# Designing an antibody against an MbtH family protein

The target is an MbtH family protein from Streptomyces, one of a group of small partners of nonribosomal peptide synthetases. Its binding site spans an N-terminal loop, a strand region and one side of a helix, along with neighbouring loops.

Target sequence: MSTHPFEDRDGTYHVLVNAENQHSLWPTRITLPAGWEVALRDQSRDRCLEFIEKNWTDMRPKTLSTSSH

Starting antibody Fv: VH: QVQLVQSGGEVKKPGASVKVSCKASGYTFRIYAISWVRQAPGQGLEWMGWIIPINGNTNYEQKFQGRVTMTTDTSTGTAYMELRSLTSDDTAVYYCARGMVGFPGTSFPSYEQVWGQGTTVTVSS VL: DIQLTQSPDSLAVSLGERATINCKSSQSLLYSPLNEDALAWYQQKPGQPPKLLIYWNSYRASGVPDRFSGSGSGTDFTLTISSLQAEDVAVYYCQQYYSTPLTFGGGTKVDIK

Co-folded model of the target and the binder:
């Protein structure tokens, strides 16, 4: 209760991924933001961080972004 | 345990560039955003932009667009901020700060959890 | 861009008394997925970097004394120091992280009267 869900070491999280293969850590009890899908469901914070480090690859060069200019 | 240690102060002439480094330790460098914030003498805090180390994506404040370049070296866990075409108005303390895990979208939270000690840049003729 | 206006610019408070700092946003900071305000407060002592005090308007960062509290909602926010201590002499900044560019309030200097 005194710890915010984003900062809870003992909390559970999803890993979210958007269409550009960007990843985010998301507390499981919070409504998913539009445009993001669950790539890893309901895991410990450490498991989610390990997943992000291993699975977030830069598959799209920055120069191919339609918004970069 | 989380630390951000910045490079030493610099004195520059107008028209020059400066590149400030920020060495991170105690956490998984690649997956946390790094922001750069500056503070002119006697003034408040001014956000310059951020970078996501894992893919190099940046978001620059409009005022600095075209003059700033933020980069990282994930092998050393170091973030860099280069500011070009310096004027006396760029005299400030420059801070790096660690934001949150993941890609901060337009509505995604990004407050600064840990700050570097600051790097003083003095631009004088 | 979201502008944050802090008041007062400076404040002198007797030891043990309450200090109240206001921050007003040019638009709502309510982050709907959480139903919480995307506002942080920082303390900066002379010669030091800023230190996070409050995030999501009302949550104290680790190690921050419980005399610090954040309140308000939407566009009007308050940082309260319930019983001012000597080590609380500093400049205090609010920051919004609702949208880019991230912006800070102008700061409020708190001194001992």
């Amino acid at each position: 209760m005194s710890t915010h869900p984003f900062e809870d070491r003992d909390g559970t999280y999803h890993v979210l991924v958007n269409a550009e293969n960007q990843h985010s850590l998301w507390p499981t009890r919070i409504t998913l933001p539009a445009g993001w899908e669950v790539a890893l469901r309901d895991q410990s914070r450490d498991r989610c961080l390990e997943f992000i480090e291993k699975n977030w690859t830069d598959m799209r060069p920055k120069t191919l972004s339609t918004s970069s200019h | 345990q989380v630390q951000l240690v910045q490079s030493g102060g610099e004195v520059k002439k107008p028209g020059a560039s400066v590149k400030v480094s920020c060495k991170a330790s105690g956490y998984t460098f690649r997956i946390y955003a790094i922001s750069w914030v500056r503070q002119a003498p006697g003034q408040g805090l001014e956000w310059m932009g951020w970078i996501i180390p894992i893919n190099g994506n940046t978001n620059y404040e409009q005022k600095f667009q075209g003059r700033v370049t933020m980069t990282t070296d994930t092998s050393t866990g170091t973030a860099y901020m280069e500011l070009r075409s310096l004027t006396s108005d760029d005299t400030a303390v420059y801070y790096c700060a660690r934001g949150m895990v993941g890609f901060p979208g337009t509505s995604f939270p990004s407050y600064e959890q840990v700050w570097g000690q600051g790097t003083t840049v003095t631009v004088s003729s | 861009d979201i502008q944050l206006t802090q008041s007062p610019d400076s404040l002198a408070v007797s030891l043990g008394e309450r200090a109240t700092i206001n921050c007003k946003s040019s638009q709502s900071l309510l982050y709907s997925p959480l139903n919480e305000d995307a506002l942080a407060w920082y303390q900066q002592k002379p010669g030091q970097p800023p230190k996070l005090l409050i995030y999501w308007n009302s949550y104290r960062a680790s190690g921050v004394p419980d005399r610090f509290s954040g309140s308000g909602s939407g566009t009007d926010f308050t940082l309260t120091i319930s019983s001012l201590q000597a080590e609380d002499v500093a400049v205090y900044y609010c920051q919004q992280y609702y949208s880019t560019p991230l912006t800070f309030g102008g700061g409020t200097k708190v001194d001992i009267k």

Binder residues carry H: for the heavy chain or L: for the light, and target residues have no prefix. Numbering is sequential along each chain. The structures are computed, so every effect on binding is a prediction rather than a measurement. Each trial mutates the baseline, the best design so far.

## Trial 1: H:Asn57Glu, L:Tyr59Phe

H:Asn57Glu with L:Tyr59Phe seems to leave predicted affinity intact. The glutamate gives an idle CDR-H2 position a hydrogen bond to Gln22. In CDR-L2, phenylalanine keeps tyrosine's contacts with Thr3 and His4 but loses Ser2. These changes may be minor or may cancel, and the baseline stays.

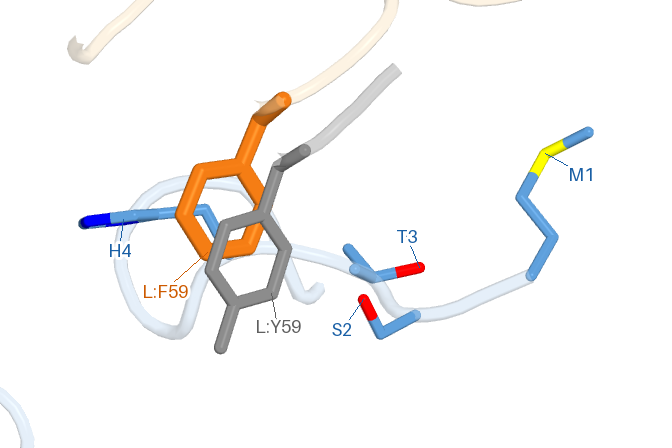
L:Tyr59Phe beside Ser2, Thr3 and His4, with the old side chain gray, the new one orange and target residues blue. These views use one predicted model apiece and draw its polar contacts as dashes; some don't hold up in repeat predictions, and the text doesn't count them.

## Trial 2: H:Pro104Leu, H:Tyr111Glu, L:Tyr31Trp

Given these three mutations, the binder is predicted to bind better. In CDR-H3, H:Pro104 has no stable contact, whereas leucine nestles against Trp26, Pro33 and Trp36 and hydrogen-bonds to Ser24 through its backbone. Covering that hydrophobic patch plausibly drives the gain, though it is not tested alone.

H:Glu111 replaces tyrosine's hydrogen bond to Glu7 with a backbone one, bringing like charges close. L:Trp31 makes no lasting contact here. All three carry forward.

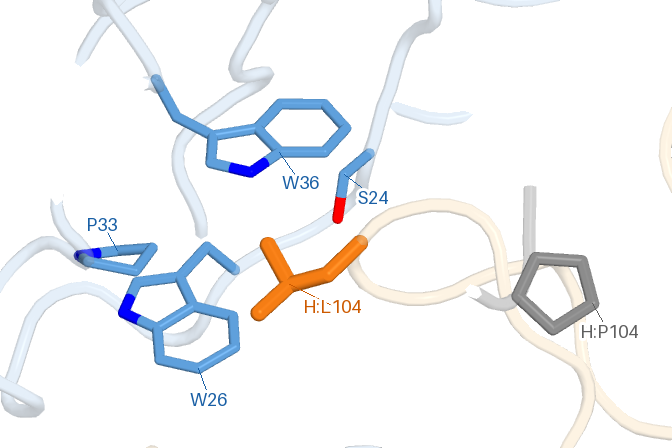
H:Pro104Leu among Ser24, Trp26, Pro33 and Trp36, with the old binder laid onto the new pose.

## Trial 3: H:Asn55Asp, H:Phe108Leu, L:Tyr59Trp, L:Arg60Ser

This set is expected to leave affinity about the same. H:Asp55 keeps Trp56 and adds Asp58, while the larger L:Trp59 spreads from Thr3 and His4 to Ser2 and Pro5. H:Leu108 gives up phenylalanine's contact with Phe6, perhaps offsetting those additions, and L:60 stays off the target. Nothing is kept.

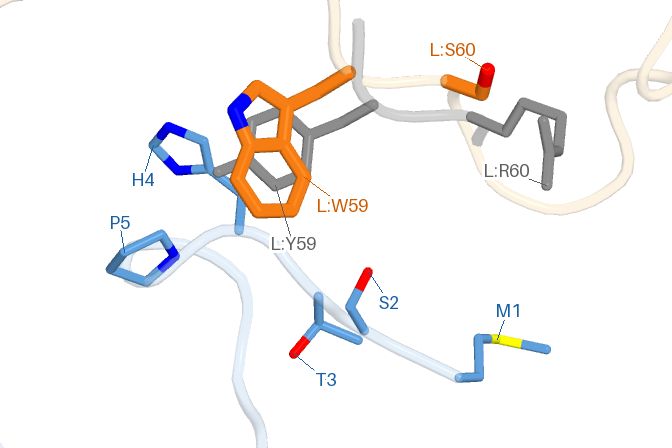
L:Tyr59Trp and L:Arg60Ser with the target's Met1 through Pro5.

## Trial 4: H:Asn55Asp, H:Phe103Val

H:Asn55Asp with H:Phe103Val seems to enhance modelled affinity greatly. Aspartate rests against Trp56, as asparagine does. Valine retains Phe6 and Trp26 while releasing Leu25, and the framework residue L:Tyr55 now hydrogen-bonds to Glu7. A compact side chain may fit better between the target's rings, but these modest changes do not explain so large a gain. Both mutations join the baseline.

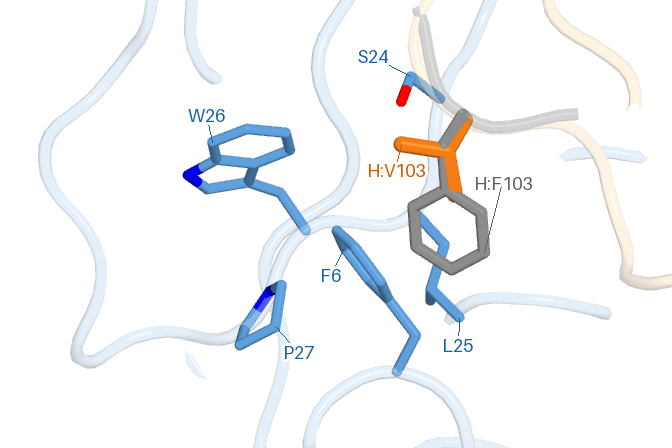
H:Phe103Val near Phe6, Leu25 and Trp26.

## Trial 5: H:Ile54Thr, H:Leu104Gly

With H:Ile54Thr and H:Leu104Gly, the binder is predicted to bind far worse. Glycine preserves the backbone bond to Ser24 but has no side chain to cover Trp26, Pro33 and Trp36, which is probably the main cost. Threonine keeps Trp56 and adds Thr57, while neighbouring H:Asp55 loses Trp56. The baseline stands.

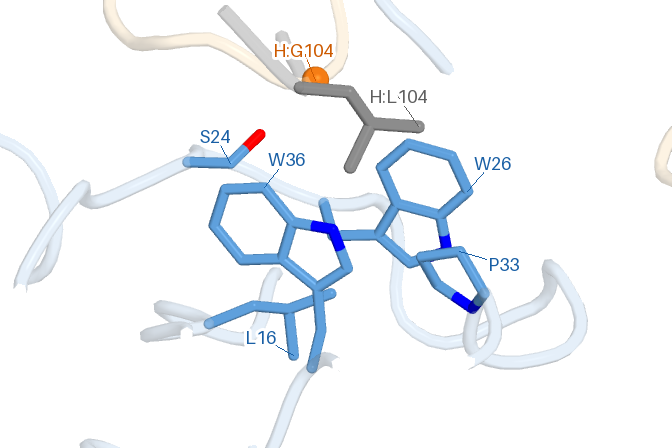
H:Leu104Gly facing Leu16, Ser24, Trp26, Pro33 and Trp36.

## Trial 6: H:Asp55Asn, H:Met100Pro, H:Val103Phe, L:Trp31Tyr

These mutations are expected to lower affinity. Proline loses methionine's contacts with Phe6 and Glu7, and H:Asn55 only grazes Trp56. L:Trp31 lies against Phe6 and Trp26 in the current baseline, whereas tyrosine just brushes Trp26. H:Phe103 leaves those same rings for Gln22, His23, Ser24 and Trp36. Uncovering Phe6 and Trp26 may outweigh the new contacts, and the set is dropped.

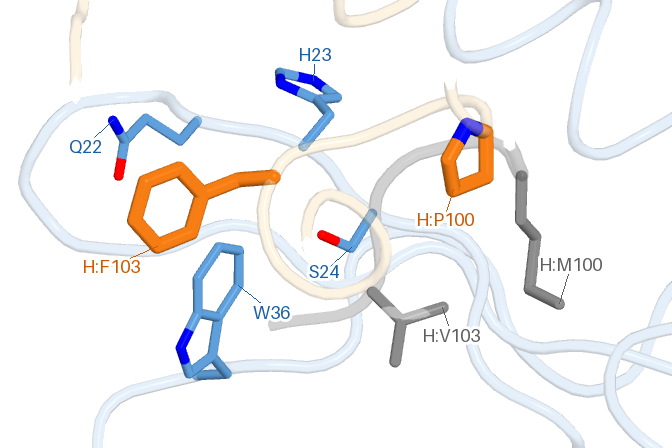
H:Val103Phe and H:Met100Pro with Gln22, His23, Ser24 and Trp36, the old binder overlaid on the new pose.

## Trial 7: H:Met100Lys, H:Leu104Ile

H:Met100Lys with H:Leu104Ile seems to diminish predicted affinity. The local contacts do not show why: lysine keeps Phe6 and forms a salt bridge with Glu7, and isoleucine retains leucine's partners. Elsewhere, H:Val101 loses Leu25, H:Val103 loses Phe6 and H:Asp55 loses Trp56, so the added charge or altered branching may disturb the fit. Neither is kept.

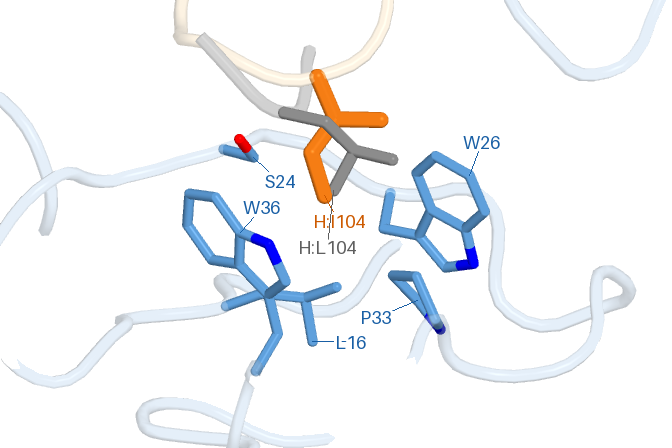
H:Leu104Ile beside Ser24, Trp26, Pro33 and Trp36.

## Trial 8: H:Ile54Val, H:Ser110Lys, L:Trp31Ile, L:Leu34Tyr

If the binder takes these four, it is predicted to bind far worse. Lysine turns serine's hydrogen bond with Glu7 into a salt bridge but approaches the positive Arg45. L:Ile31 loses tryptophan's hold on Phe6 and Trp26. Repulsion and lost packing could both contribute, even though H:Val54 adds Thr57 and L:Tyr34 adds Trp26. The baseline is unchanged.

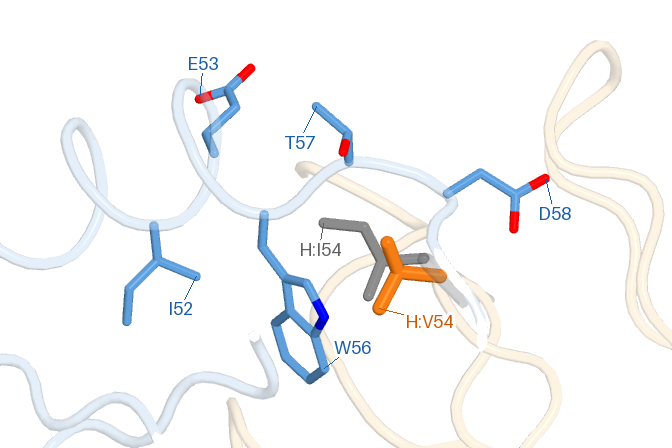
H:Ile54Val near Glu53, Trp56 and Thr57.

## Trial 9: H:Asp55Asn, H:Leu104Pro

H:Asp55Asn with H:Leu104Pro is expected to lower affinity sharply. Proline still meets Trp26 and Trp36 but loses Pro33 and the bond to Ser24, consistent with its lack of a backbone NH. Asparagine again only skims Trp56. Either reversion could be costly, and both are discarded.

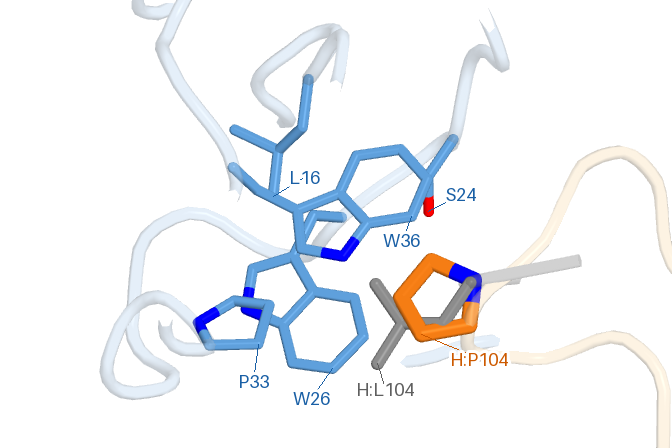
H:Leu104Pro with Ser24, Trp26, Pro33 and Trp36.

## Trial 10: H:Ala33Gly, H:Ser107Pro, L:Arg60Met

This trio seems to leave computed affinity intact. None of these positions, in CDR-H1, CDR-H3 and CDR-L2, engages the target steadily before or after, which probably explains the tolerance. The baseline stays.

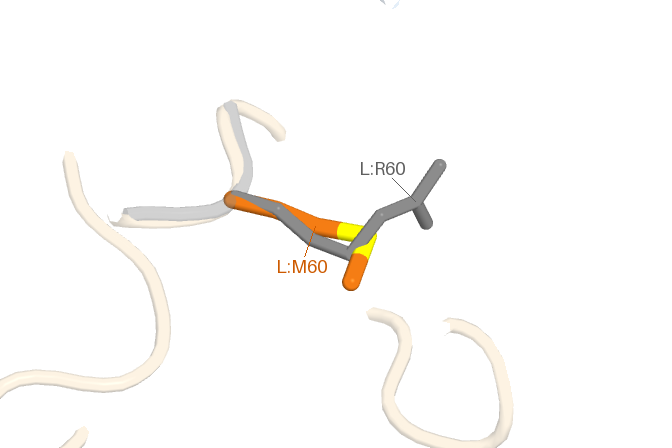
L:Arg60Met, with no target residue close enough to draw.

## Trial 11: H:Asp55Asn, H:Ser110Gln

Given H:Asp55Asn and H:Ser110Gln, the binder is predicted to bind far worse. Asparagine stays against Trp56 this time, but Glu7 loses its hydrogen bonds to both H:110 and L:Tyr55. Glutamine may be too long for serine's role, although a cost from removing the aspartate cannot be excluded. Neither carries forward.

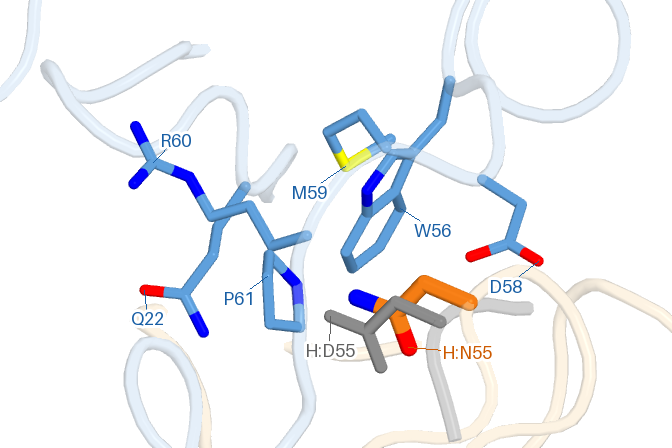
H:Asp55Asn near Gln22, Trp56, Asp58 and Met59.

## Trial 12: H:Tyr32Gln, H:Ser110Thr, L:Glu36Asn

These three are expected to reduce affinity. Threonine preserves the hydrogen bond to Glu7, and asparagine the one to His4. H:Gln32 loses tyrosine's faint contact with Leu49, while H:Val101 parts from Leu25 and L:Tyr55 from His4. The cost may lie in that surrounding packing, and the baseline holds.

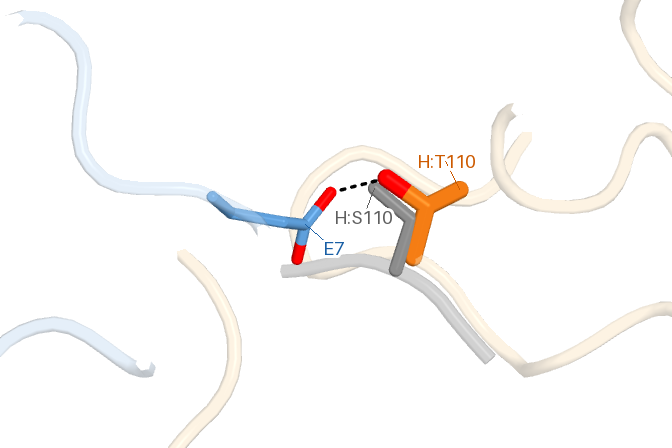
H:Ser110Thr beside Glu7.

## Trial 13: H:Ile54Val, H:Gly102Tyr, H:Val103Ile, L:Leu34Gly

This combination seems to weaken predicted binding. Tyrosine trades glycine's backbone bond with Leu25 for a hydrogen bond to Gln22 and contact with Trp56. H:Val54 adds Thr57 and H:Ile103 adds Leu25, but L:Gly34 surrenders leucine's packing against Phe6 and most of that against Ile30. That loss, or the bulk at H:102, may be responsible. None is retained.

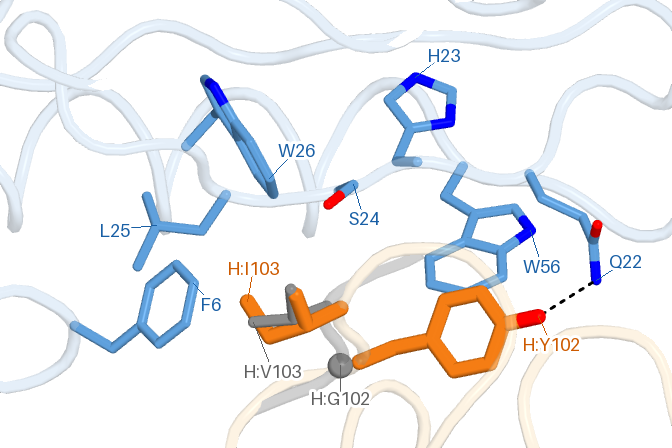
H:Val103Ile and H:Gly102Tyr among Phe6, Gln22, Leu25, Trp26 and Trp56.

## Trial 14: H:Tyr32Trp, L:Tyr59Leu

With H:Tyr32Trp and L:Tyr59Leu, the binder is expected to bind far worse. Leucine reaches only His4, where tyrosine also covers Ser2 and Thr3. Since phenylalanine and tryptophan appear tolerated here, a flat ring may suit this stretch. H:Trp32 finds no stable partner and H:Ser110 loses its bond to Glu7, so the damage may be shared. The baseline remains.

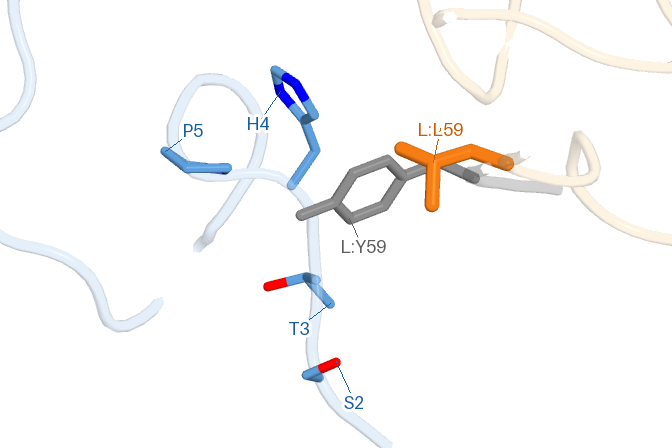
L:Tyr59Leu alongside Ser2, Thr3, His4 and Pro5.

## Trial 15: H:Pro53Val, L:Pro33Phe

H:Pro53Val with L:Pro33Phe is expected to lower affinity greatly. Phenylalanine keeps Trp26 and reaches the target's Pro33, while H:53 has no firm contact either way. The binder shifts its pose, moving H:Val101 from Leu25 and Leu49 to Trp56. One or both prolines may help shape their loops, and both stay in the baseline.

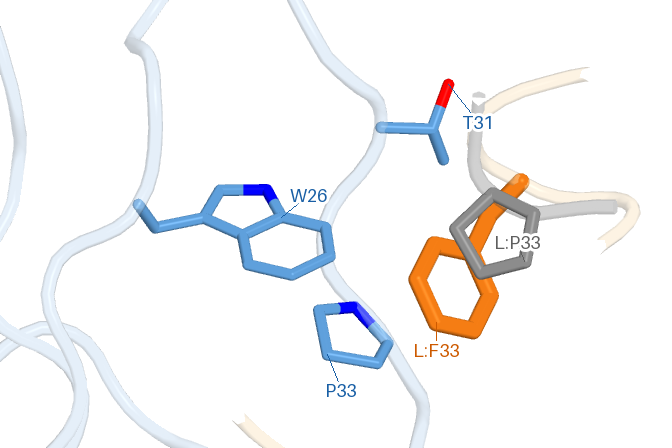
L:Pro33Phe near the target's Trp26, Thr31 and Pro33.

## Trial 16: H:Gly102Pro, H:Thr106Val, H:Ser107Pro, H:Glu112Asp

These CDR-H3 mutations seem to enhance predicted affinity. The contacts do not explain it: H:Pro102 loses glycine's backbone bond with Leu25 and only brushes His23 through Leu25, and the other three have no steady partner. The prolines may stiffen the loop in a useful shape, though H:Ser107Pro also appears in the neutral trial 10. All four are kept.

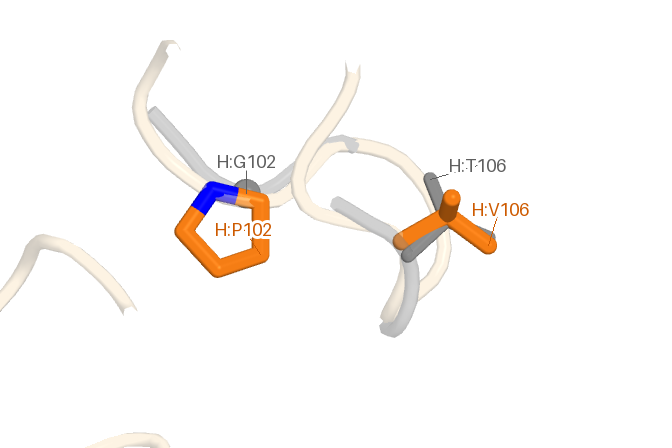
H:Gly102Pro and H:Thr106Val, with no target residue near enough to show.

## The final design

Trial 16 gives the best design overall, predicted to bind far better than the start. It carries H:Asn55Asp, H:Gly102Pro, H:Phe103Val, H:Pro104Leu, H:Thr106Val, H:Ser107Pro, H:Tyr111Glu, H:Glu112Asp and L:Tyr31Trp.

Final sequence: VH: QVQLVQSGGEVKKPGASVKVSCKASGYTFRIYAISWVRQAPGQGLEWMGWIIPIDGNTNYEQKFQGRVTMTTDTSTGTAYMELRSLTSDDTAVYYCARGMVPVLGVPFPSEDQVWGQGTTVTVSS VL: DIQLTQSPDSLAVSLGERATINCKSSQSLLWSPLNEDALAWYQQKPGQPPKLLIYWNSYRASGVPDRFSGSGSGTDFTLTISSLQAEDVAVYYCQQYYSTPLTFGGGTKVDIK

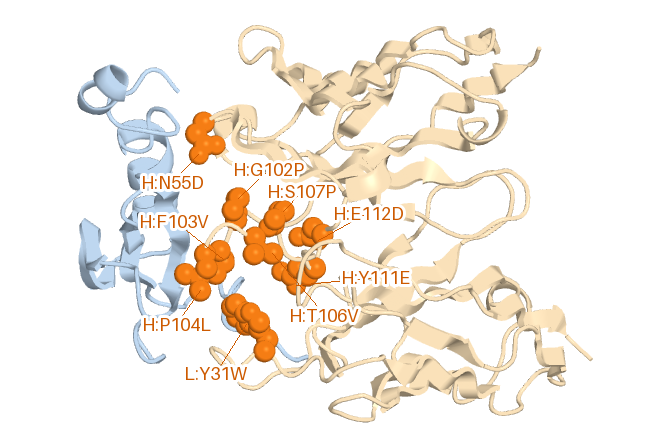
The final complex, with the target pale blue, the binder pale orange and side chains that differ from the start as orange spheres.

## What this target wants

The mutations come in groups, so preferences at single positions are inferences. The predictions favor well-fitted hydrophobic cover for the target's aromatic rings: leucine at H:104 against Trp26, Pro33 and Trp36, with its backbone bonded to Ser24, and a compact valine at H:103 against Phe6 and Trp26. H:Met100, L:Trp31 and L:Leu34 help enclose Phe6.

Along the N-terminal loop, they favor a small hydrogen-bonding serine at H:110 for Glu7 and an aromatic ring at L:59 over Thr3 and His4. At Trp56, they favor H:Ile54 and H:Asp55, which also hydrogen-bonds to it in the final model.

They disfavor designs that replace H:Leu104, put lysine beside Glu7, shrink L:Trp31 or L:Leu34, or replace H:Pro53 and L:Pro33 together. On this surface, a new salt bridge or extra contact is not enough to raise predicted affinity if the packing around Phe6 and Trp26 suffers.